# Mutating an antibody Fv against an HTH LytTR-type domain-containing protein

Target, an HTH LytTR-type domain-containing protein from Draconibacterium: MQRIIITTARYSELVNTQTIVYCKAEGSYTRLVLENNKQILISRNLSWLENFIESSLFIRPHRSFLVNLGYINRVFVNEGKIGLTKGVDIPVSRYKSKQVLEALHKFCLE

Starting Fv (heavy chain H: and light chain L:, each numbered sequentially; target residues have no prefix): VH: QVQLQQSGAELARPGASVKLSCKATGYTFSSSSMQWVKQRPGQGMEWIGAIHTKDGDTRYTQKFKGKATLTADKSSSTAFMQLRSLASEDSAVYYCARRLGSIFDRGYVYWGQGTTLTVSS VL: QAVVTQESALTTSPGETVTLTCRSSTGAVTMANYANWVQEKPDHLFTGLIGGTSNRFPGVPARFSGSLIGDKAALTITGAQTEDEAIYFCALRLQLDRVFGGGTKLTVL

Here is the predicted structure of the unmutated complex.
Amino acid sequence: MQRIIITTARYSELVNTQTIVYCKAEGSYTRLVLENNKQILISRNLSWLENFIESSLFIRPHRSFLVNLGYINRVFVNEGKIGLTKGVDIPVSRYKSKQVLEALHKFCLE
Amino acid sequence: QVQLQQSGAELARPGASVKLSCKATGYTFSSSSMQWVKQRPGQGMEWIGAIHTKDGDTRYTQKFKGKATLTADKSSSTAFMQLRSLASEDSAVYYCARRLGSIFDRGYVYWGQGTTLTVSS
Amino acid sequence: QAVVTQESALTTSPGETVTLTCRSSTGAVTMANYANWVQEKPDHLFTGLIGGTSNRFPGVPARFSGSLIGDKAALTITGAQTEDEAIYFCALRLQLDRVFGGGTKLTVL
Repeated sequence: MQRIIITTARYSELVNTQTIVYCKAEGSYTRLVLENNKQILISRNLSWLENFIESSLFIRPHRSFLVNLGYINRVFVNEGKIGLTKGVDIPVSRYKSKQVLEALHKFCLE
Repeated sequence: QVQLQQSGAELARPGASVKLSCKATGYTFSSSSMQWVKQRPGQGMEWIGAIHTKDGDTRYTQKFKGKATLTADKSSSTAFMQLRSLASEDSAVYYCARRLGSIFDRGYVYWGQGTTLTVSS
Repeated sequence: QAVVTQESALTTSPGETVTLTCRSSTGAVTMANYANWVQEKPDHLFTGLIGGTSNRFPGVPARFSGSLIGDKAALTITGAQTEDEAIYFCALRLQLDRVFGGGTKLTVL
């Protein structure tokens, strides 16, 4: 399992990627939301973070969201969204719906 | 009631192949994946792999790639595992198991009775 | 190679609360590891107890609960009964594979 160094404006922190629930684009910044409800704001865009993590356990269902497959607990196919733990809903672009379902299928085959 | 009925005990010689079966009753066979697990005394349990019975997609652990081949026959509601190039370390009890629950919290809820494979020279 | 570690044996008494743990060599266990708990009774009788870390399956007694405690998955039996004497396996999703622990032999005296 991957641990990465995340650098903010004020400090650097070692983060286990398994604890990242999702990441949200916020302008030129990206917000990482962790399992313990901790949030980290970085001055890198979401695409940079996606490539930096480089893990098949993360998927991008929408231009503004990067999501850890392990925290998805519902798929709302007809509403274009996925539900994460604790009731957080993430939009899925119409173009991405098939990729999300295929990724979940492979993730849960075990 | 859900049942997974596995084939009977097998005795094989080194280098042979064997095909184990797991017949499913009491549910729609194509509605879930079938899992295969190896248990040796003193070595705990090892996940071999899984087959999605609707489309035939498989996954194996690295250790069992080339050793095990998983197939399924929807018309007979039966999953199969072929083990090839048998060696003494393949002597074990092999279980099939059905995962149930939502895609995100599924468990190994129903298990077959196990098939004992003995590989002896 | 990733290893899942459980206590080899635990002893409890009827009515007591006992907790079994499940640790991963790769790091802290989280909800993304989808911890499963399986009970093995004599004559290879396997029953699934818990999936998704804390989801108890239908028919499983309420005294069984699953959680995360610190860096580990945990199975707690609140008010253990003599029939709970068994071997308990945890299984964690590590990367794309399922990895089982060595099992915990629970004795209820």

All structures and binding outcomes here are computed predictions, not measurements.

## H:D57Y + H:Y108M

Problem: H:D57 in CDR-H2 hydrogen-bonds to target H105, and H:Y108 in CDR-H3 to the E110 backbone. What do tyrosine and methionine do here?

Solution: Predicted affinity increases, and both mutations are kept. H:Y57 lies against K106 and L109, H:H52 picks up a hydrogen bond to H105, and H:M108 makes no lasting contact. The added nonpolar contact may outweigh the lost bonds, though neither mutation is tested alone.

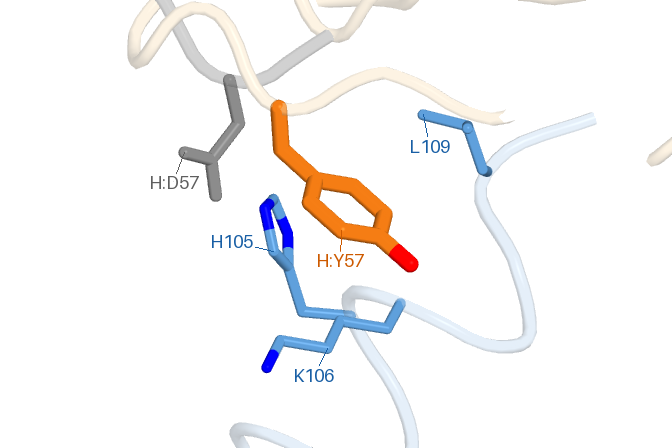
H:D57Y beside H105, K106 and L109, with the old side chain gray, the new orange and the target blue. Each close-up shows one of several predicted models, with close polar atoms joined by dashes; a bond that most other predictions lack is treated as absent in the text.

## L:V29S + L:T30Y

Problem: In CDR-L1, L:V29 has no stable target contact, while L:T30 touches E35 and hydrogen-bonds to Y71. How do serine and tyrosine fare?

Solution: The variant scores far below the best design so far, with no reliable binding pose. Tyrosine may crowd the site, or serine may loosen the loop.

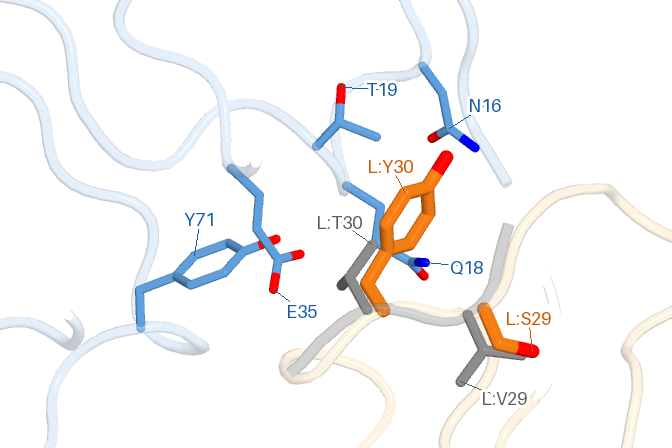
L:V29S + L:T30Y overlaid on the earlier pose, near Q18, E35 and Y71.

## H:S33P

Problem: H:S33 in CDR-H1 touches L109 and hydrogen-bonds to its backbone. What happens with proline?

Solution: Proline is predicted to boost binding and is carried forward. It loses the hydrogen bond but still meets L109, which H:H52 now touches too. A nonpolar ring probably suits this leucine and may stiffen the loop.

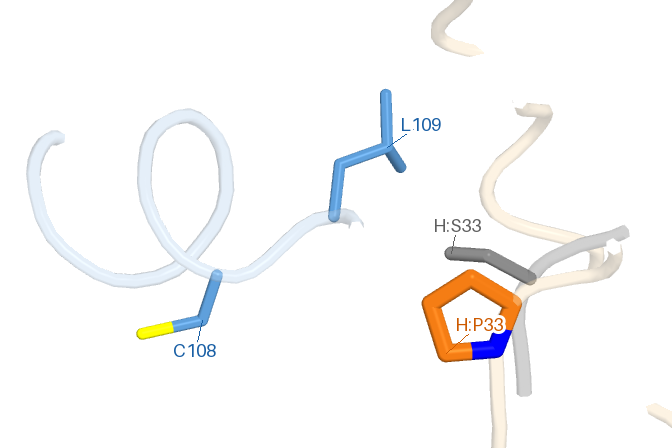
H:S33P beside C108 and L109.

## H:A50D + H:Y57F

Problem: In CDR-H2, H:A50 contacts L109, and H:Y57 contacts K106 and L109. What follows from adding a carboxylate and removing a hydroxyl?

Solution: Predicted affinity decreases sharply, and the pose is uncertain. A charge against L109 could be costly, but the lost hydroxyl may also matter.

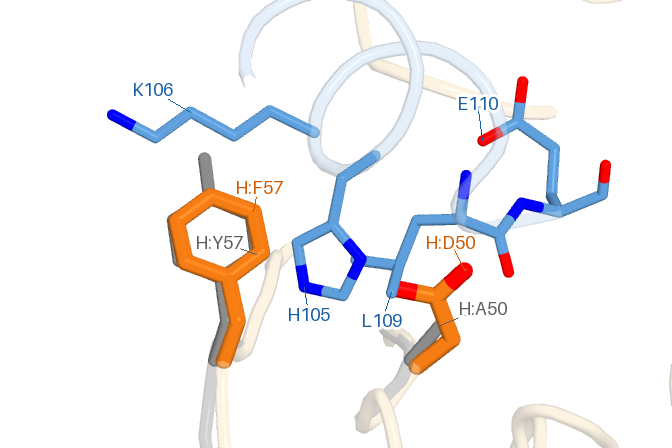
H:A50D + H:Y57F overlaid on the earlier pose, near K106, L109 and E110.

## H:Y57F + H:R59M

Problem: Alongside H:Y57, H:R59 touches L109, hydrogen-bonds to the K106 backbone and forms a salt bridge with E110. What if both become less polar?

Solution: The pair is predicted to diminish binding greatly, leaving no dependable pose. Methionine cannot make arginine's polar bonds, though its effect is not separated from that of H:Y57F.

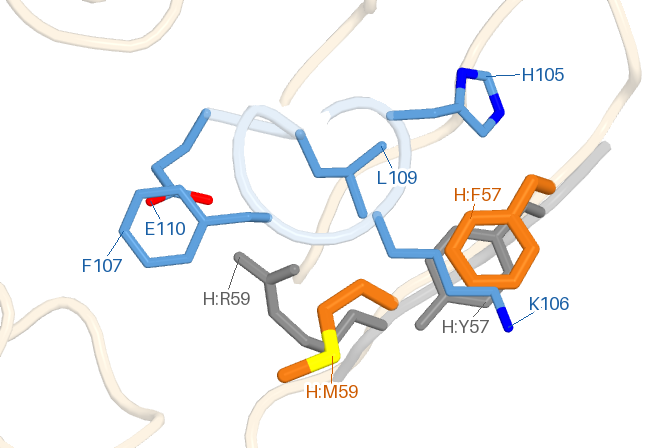
H:Y57F + H:R59M overlaid on the earlier pose, near K106, L109 and E110.

## H:Y57F + H:F104G

Problem: H:F104 in CDR-H3 covers I72, N73, R74, V75 and L104. What if it becomes glycine while H:Y57, against K106 and L109, becomes phenylalanine?

Solution: Predicted affinity is about unchanged, and neither mutation is kept. H:F57 holds the same contacts, H:G104 only grazes N73, and H:I103 now meets N73. Neighbors may partly compensate for the missing ring.

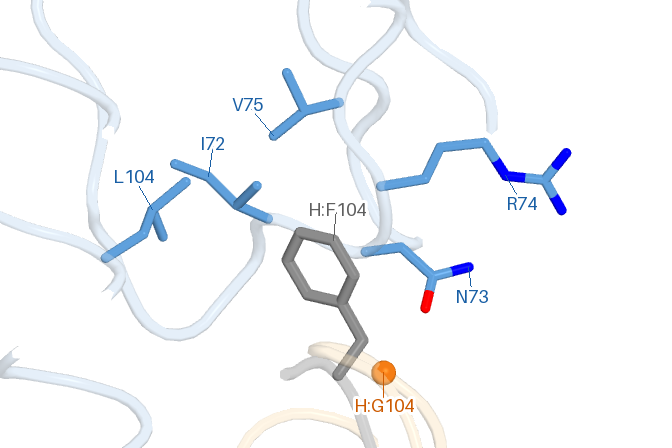
H:F104G beside I72 to V75 and L104.

## H:R99F + L:T30K + L:N33Q

Problem: H:R99 in CDR-H3 touches E110 and hydrogen-bonds to the C108 backbone. In CDR-L1, L:T30 bonds to Y71 and L:N33 to Q18. What does replacing all three do?

Solution: The variant scores far below the best design so far and cannot be placed reliably. Phenylalanine cannot form arginine's hydrogen bond, and the longer light-chain residues may misalign theirs.

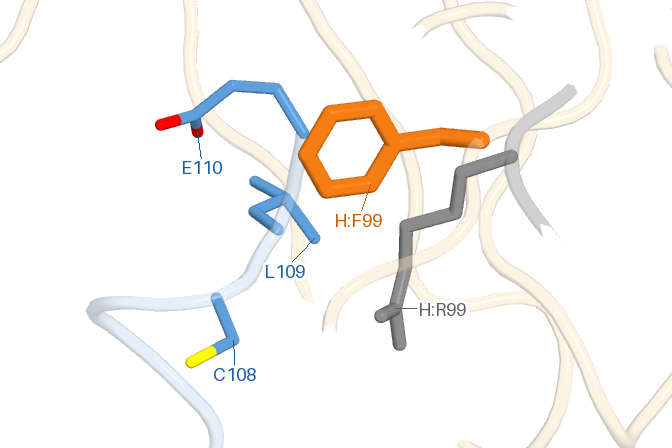
H:R99F overlaid on the earlier pose, near C108, L109 and E110.

## H:Y57F

Problem: H:Y57 rests against K106 and L109. What does removing only its hydroxyl do?

Solution: Predicted affinity decreases steeply, so tyrosine stays. Phenylalanine keeps both contacts, while L:M31 loses its packing against E35. The contacts explain neither the size of the drop nor its absence alongside H:F104G.

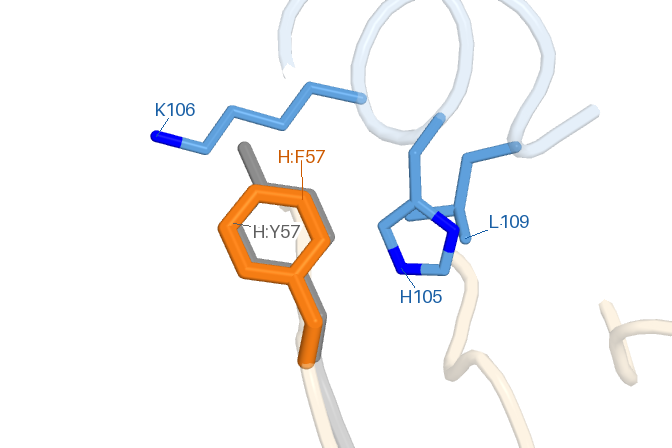
H:Y57F beside H105, K106 and L109.

## H:H52N + L:Q95I

Problem: H:H52 in CDR-H2 sits against H105 and L109, while L:Q95 in CDR-L3 brushes Q2 and L57. How do asparagine and isoleucine compare?

Solution: They are predicted to diminish binding substantially, with no trustworthy pose. Losing the histidine ring may uncover L109, or branched isoleucine may strain CDR-L3.

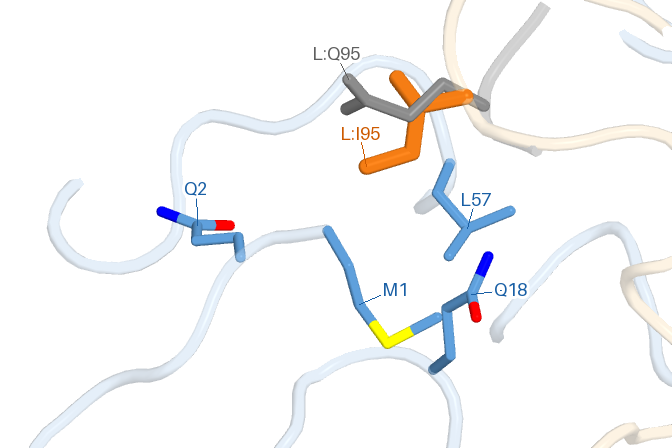
L:Q95I near M1, Q2, Q18 and L57.

## H:Q35Y + L:Y34F + L:Q95F

Problem: H:Q35 in CDR-H1 touches E110. L:Y34 in CDR-L1 contacts F107 and hydrogen-bonds to the G70 backbone, and L:Q95 skims Q2 and L57. What do these aromatic replacements bring?

Solution: Predicted affinity decreases greatly, and the pose is unresolved. Possible causes include crowding by the added rings and loss of the hydroxyl that bonds to G70.

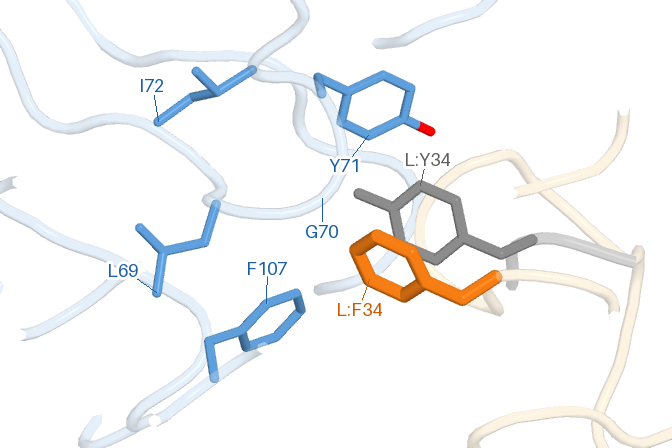
L:Y34F near G70, Y71 and F107.

## H:Y57D + H:R106K + L:R93H

Problem: H:Y57 contacts K106 and L109, and H:R106 in CDR-H3 contacts F107 and C108. L:R93 in CDR-L3 bonds to the F107 backbone and pairs with E110. How does this triple mutation fare?

Solution: It scores far below the best design so far, without a credible pose. Shorter, mostly neutral histidine probably loses the E110 salt bridge, and aspartate gives up ring packing, but no single cause is isolated.

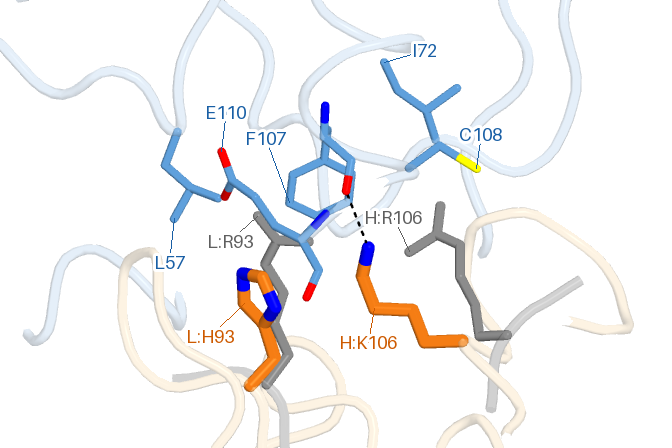
H:R106K + L:R93H near F107, C108 and E110.

## H:D55N + H:F104L + L:L94F

Problem: H:D55 in CDR-H2 hydrogen-bonds to H105, H:F104 covers the patch around I72 to V75, and L:L94 in CDR-L3 has no stable contact. What results from changing them together?

Solution: A large decrease in predicted affinity follows, with no settled pose. Since an earlier variant tolerates glycine at H:104, the lost charge at H:55 or added bulk at L:94 may matter more.

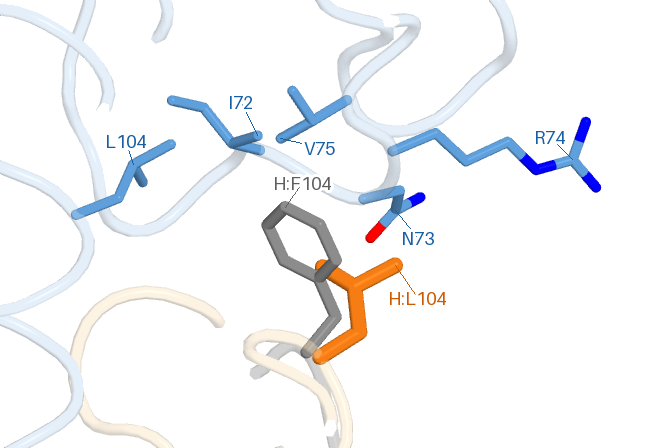
H:F104L near I72 to V75 and L104.

## L:Q95G

Problem: L:Q95 lightly contacts Q2 and L57. What does removing its side chain do?

Solution: The variant scores about level with the best design so far and is not adopted. Glycine still grazes L57, and L:M31 loses contact with E35. The glutamine side chain appears dispensable.

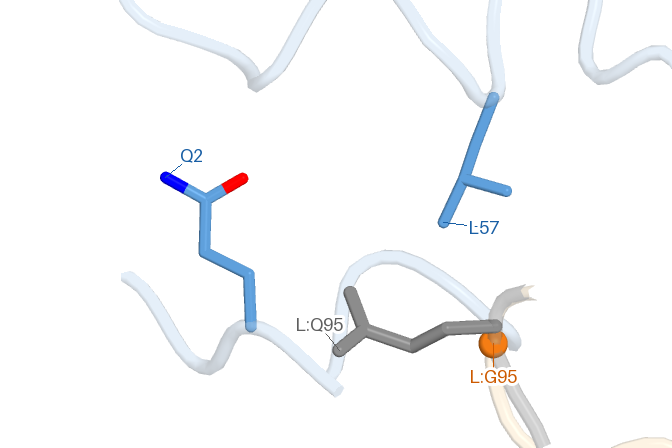
L:Q95G near Q2 and L57.

## L:M31L + L:L94M

Problem: L:M31 in CDR-L1 touches E35 and bonds to it through its own backbone, while L:L94 lacks a steady partner. What if they trade residue types?

Solution: Predicted affinity increases, and both are kept. L:L31 brushes E35, G70, Y71 and T85, and L:M94 has no lasting contact. L:L96 gains contact with L57, and L:R98 replaces H:R59 in a salt bridge to E110. The benefit may come indirectly from loop repositioning.

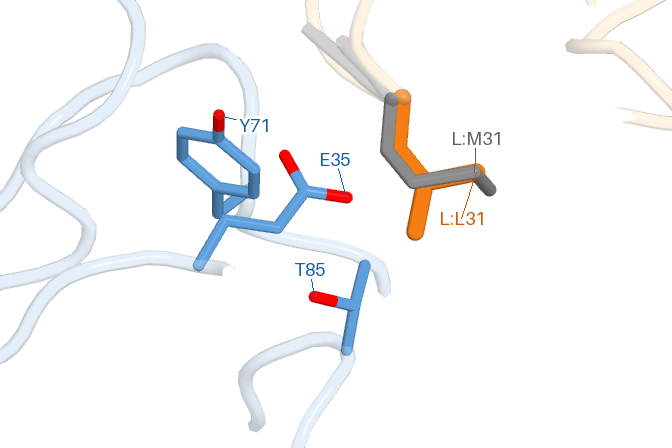
L:M31L near E35, Y71 and T85.

## H:S30T + L:Y34H + L:Q95G

Problem: H:S30 in CDR-H1 has no stable contact, L:Y34 bonds to the G70 backbone and touches F107, and L:Q95 brushes Q2 and L57. What does this combination do?

Solution: It scores above the best design so far, and all three are kept. L:H34 preserves tyrosine's contacts, L:G95 grazes L57 and F107, and H:T30 still lacks a partner. H:R106 trades its packing for a hydrogen bond to the I72 backbone, and L:R93 regains a bond to the F107 backbone lost in the previous variant. Smaller light-chain residues may let the loops settle more snugly.

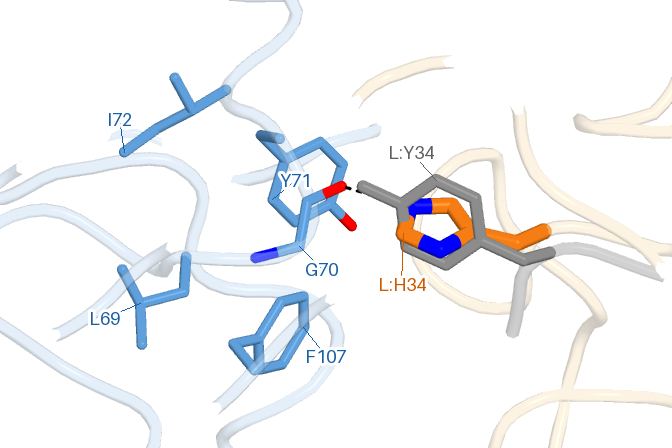
L:Y34H near G70, I72 and F107.

## L:D97G

Problem: L:D97 in CDR-L3 makes no persistent target contact. What does glycine change?

Solution: Predicted affinity stays about the same, so aspartate remains. Glycine skims E110 and L:T30 gains a hydrogen bond to E35, apparently without net benefit.

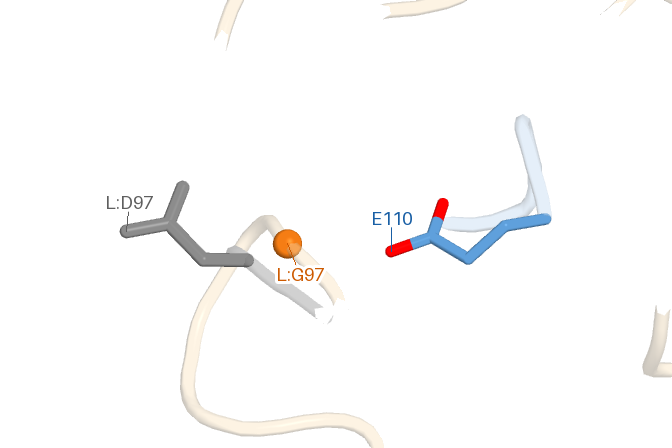
L:D97G near E110.

## What the predictions favor

The best design overall carries H:S30T + H:S33P + H:D57Y + H:Y108M + L:M31L + L:Y34H + L:L94M + L:Q95G. Its predicted affinity is far above that of the start, and its interface is modelled with confidence.

Final sequence: VH: QVQLQQSGAELARPGASVKLSCKATGYTFTSSPMQWVKQRPGQGMEWIGAIHTKDGYTRYTQKFKGKATLTADKSSSTAFMQLRSLASEDSAVYYCARRLGSIFDRGMVYWGQGTTLTVSS VL: QAVVTQESALTTSPGETVTLTCRSSTGAVTLANHANWVQEKPDHLFTGLIGGTSNRFPGVPARFSGSLIGDKAALTITGAQTEDEAIYFCALRMGLDRVFGGGTKLTVL

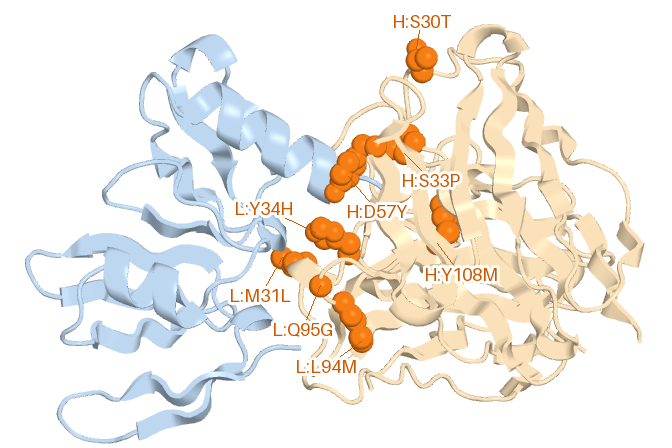
The final complex, with the target pale blue, the binder pale orange and the mutated side chains as orange spheres.

The predictions favor a binder that encloses the target's end, H105 to E110. L109 suits nonpolar surfaces and rings, supplied by H:P33, H:A50, H:H52 and H:Y57. Acidic E110 suits nearby arginines at H:59, H:99, L:93 and L:98, while H105 takes hydrogen bonds from H:H52 and H:D55.

At a second patch, the predictions favor hydrogen-bonding side chains: L:T30 for Y71, L:N33 for Q18, and a polar ring at L:34 for the G70 backbone. L:95 needs no side chain, and H:F104 may matter less than its broad contact suggests.

The clearest single mutation to avoid is H:Y57F, although its effect depends on context. Charge beside L109, replacement of arginines around E110, and added bulk at L:30 or H:35 also look unfavorable, but that evidence comes only from combined mutations.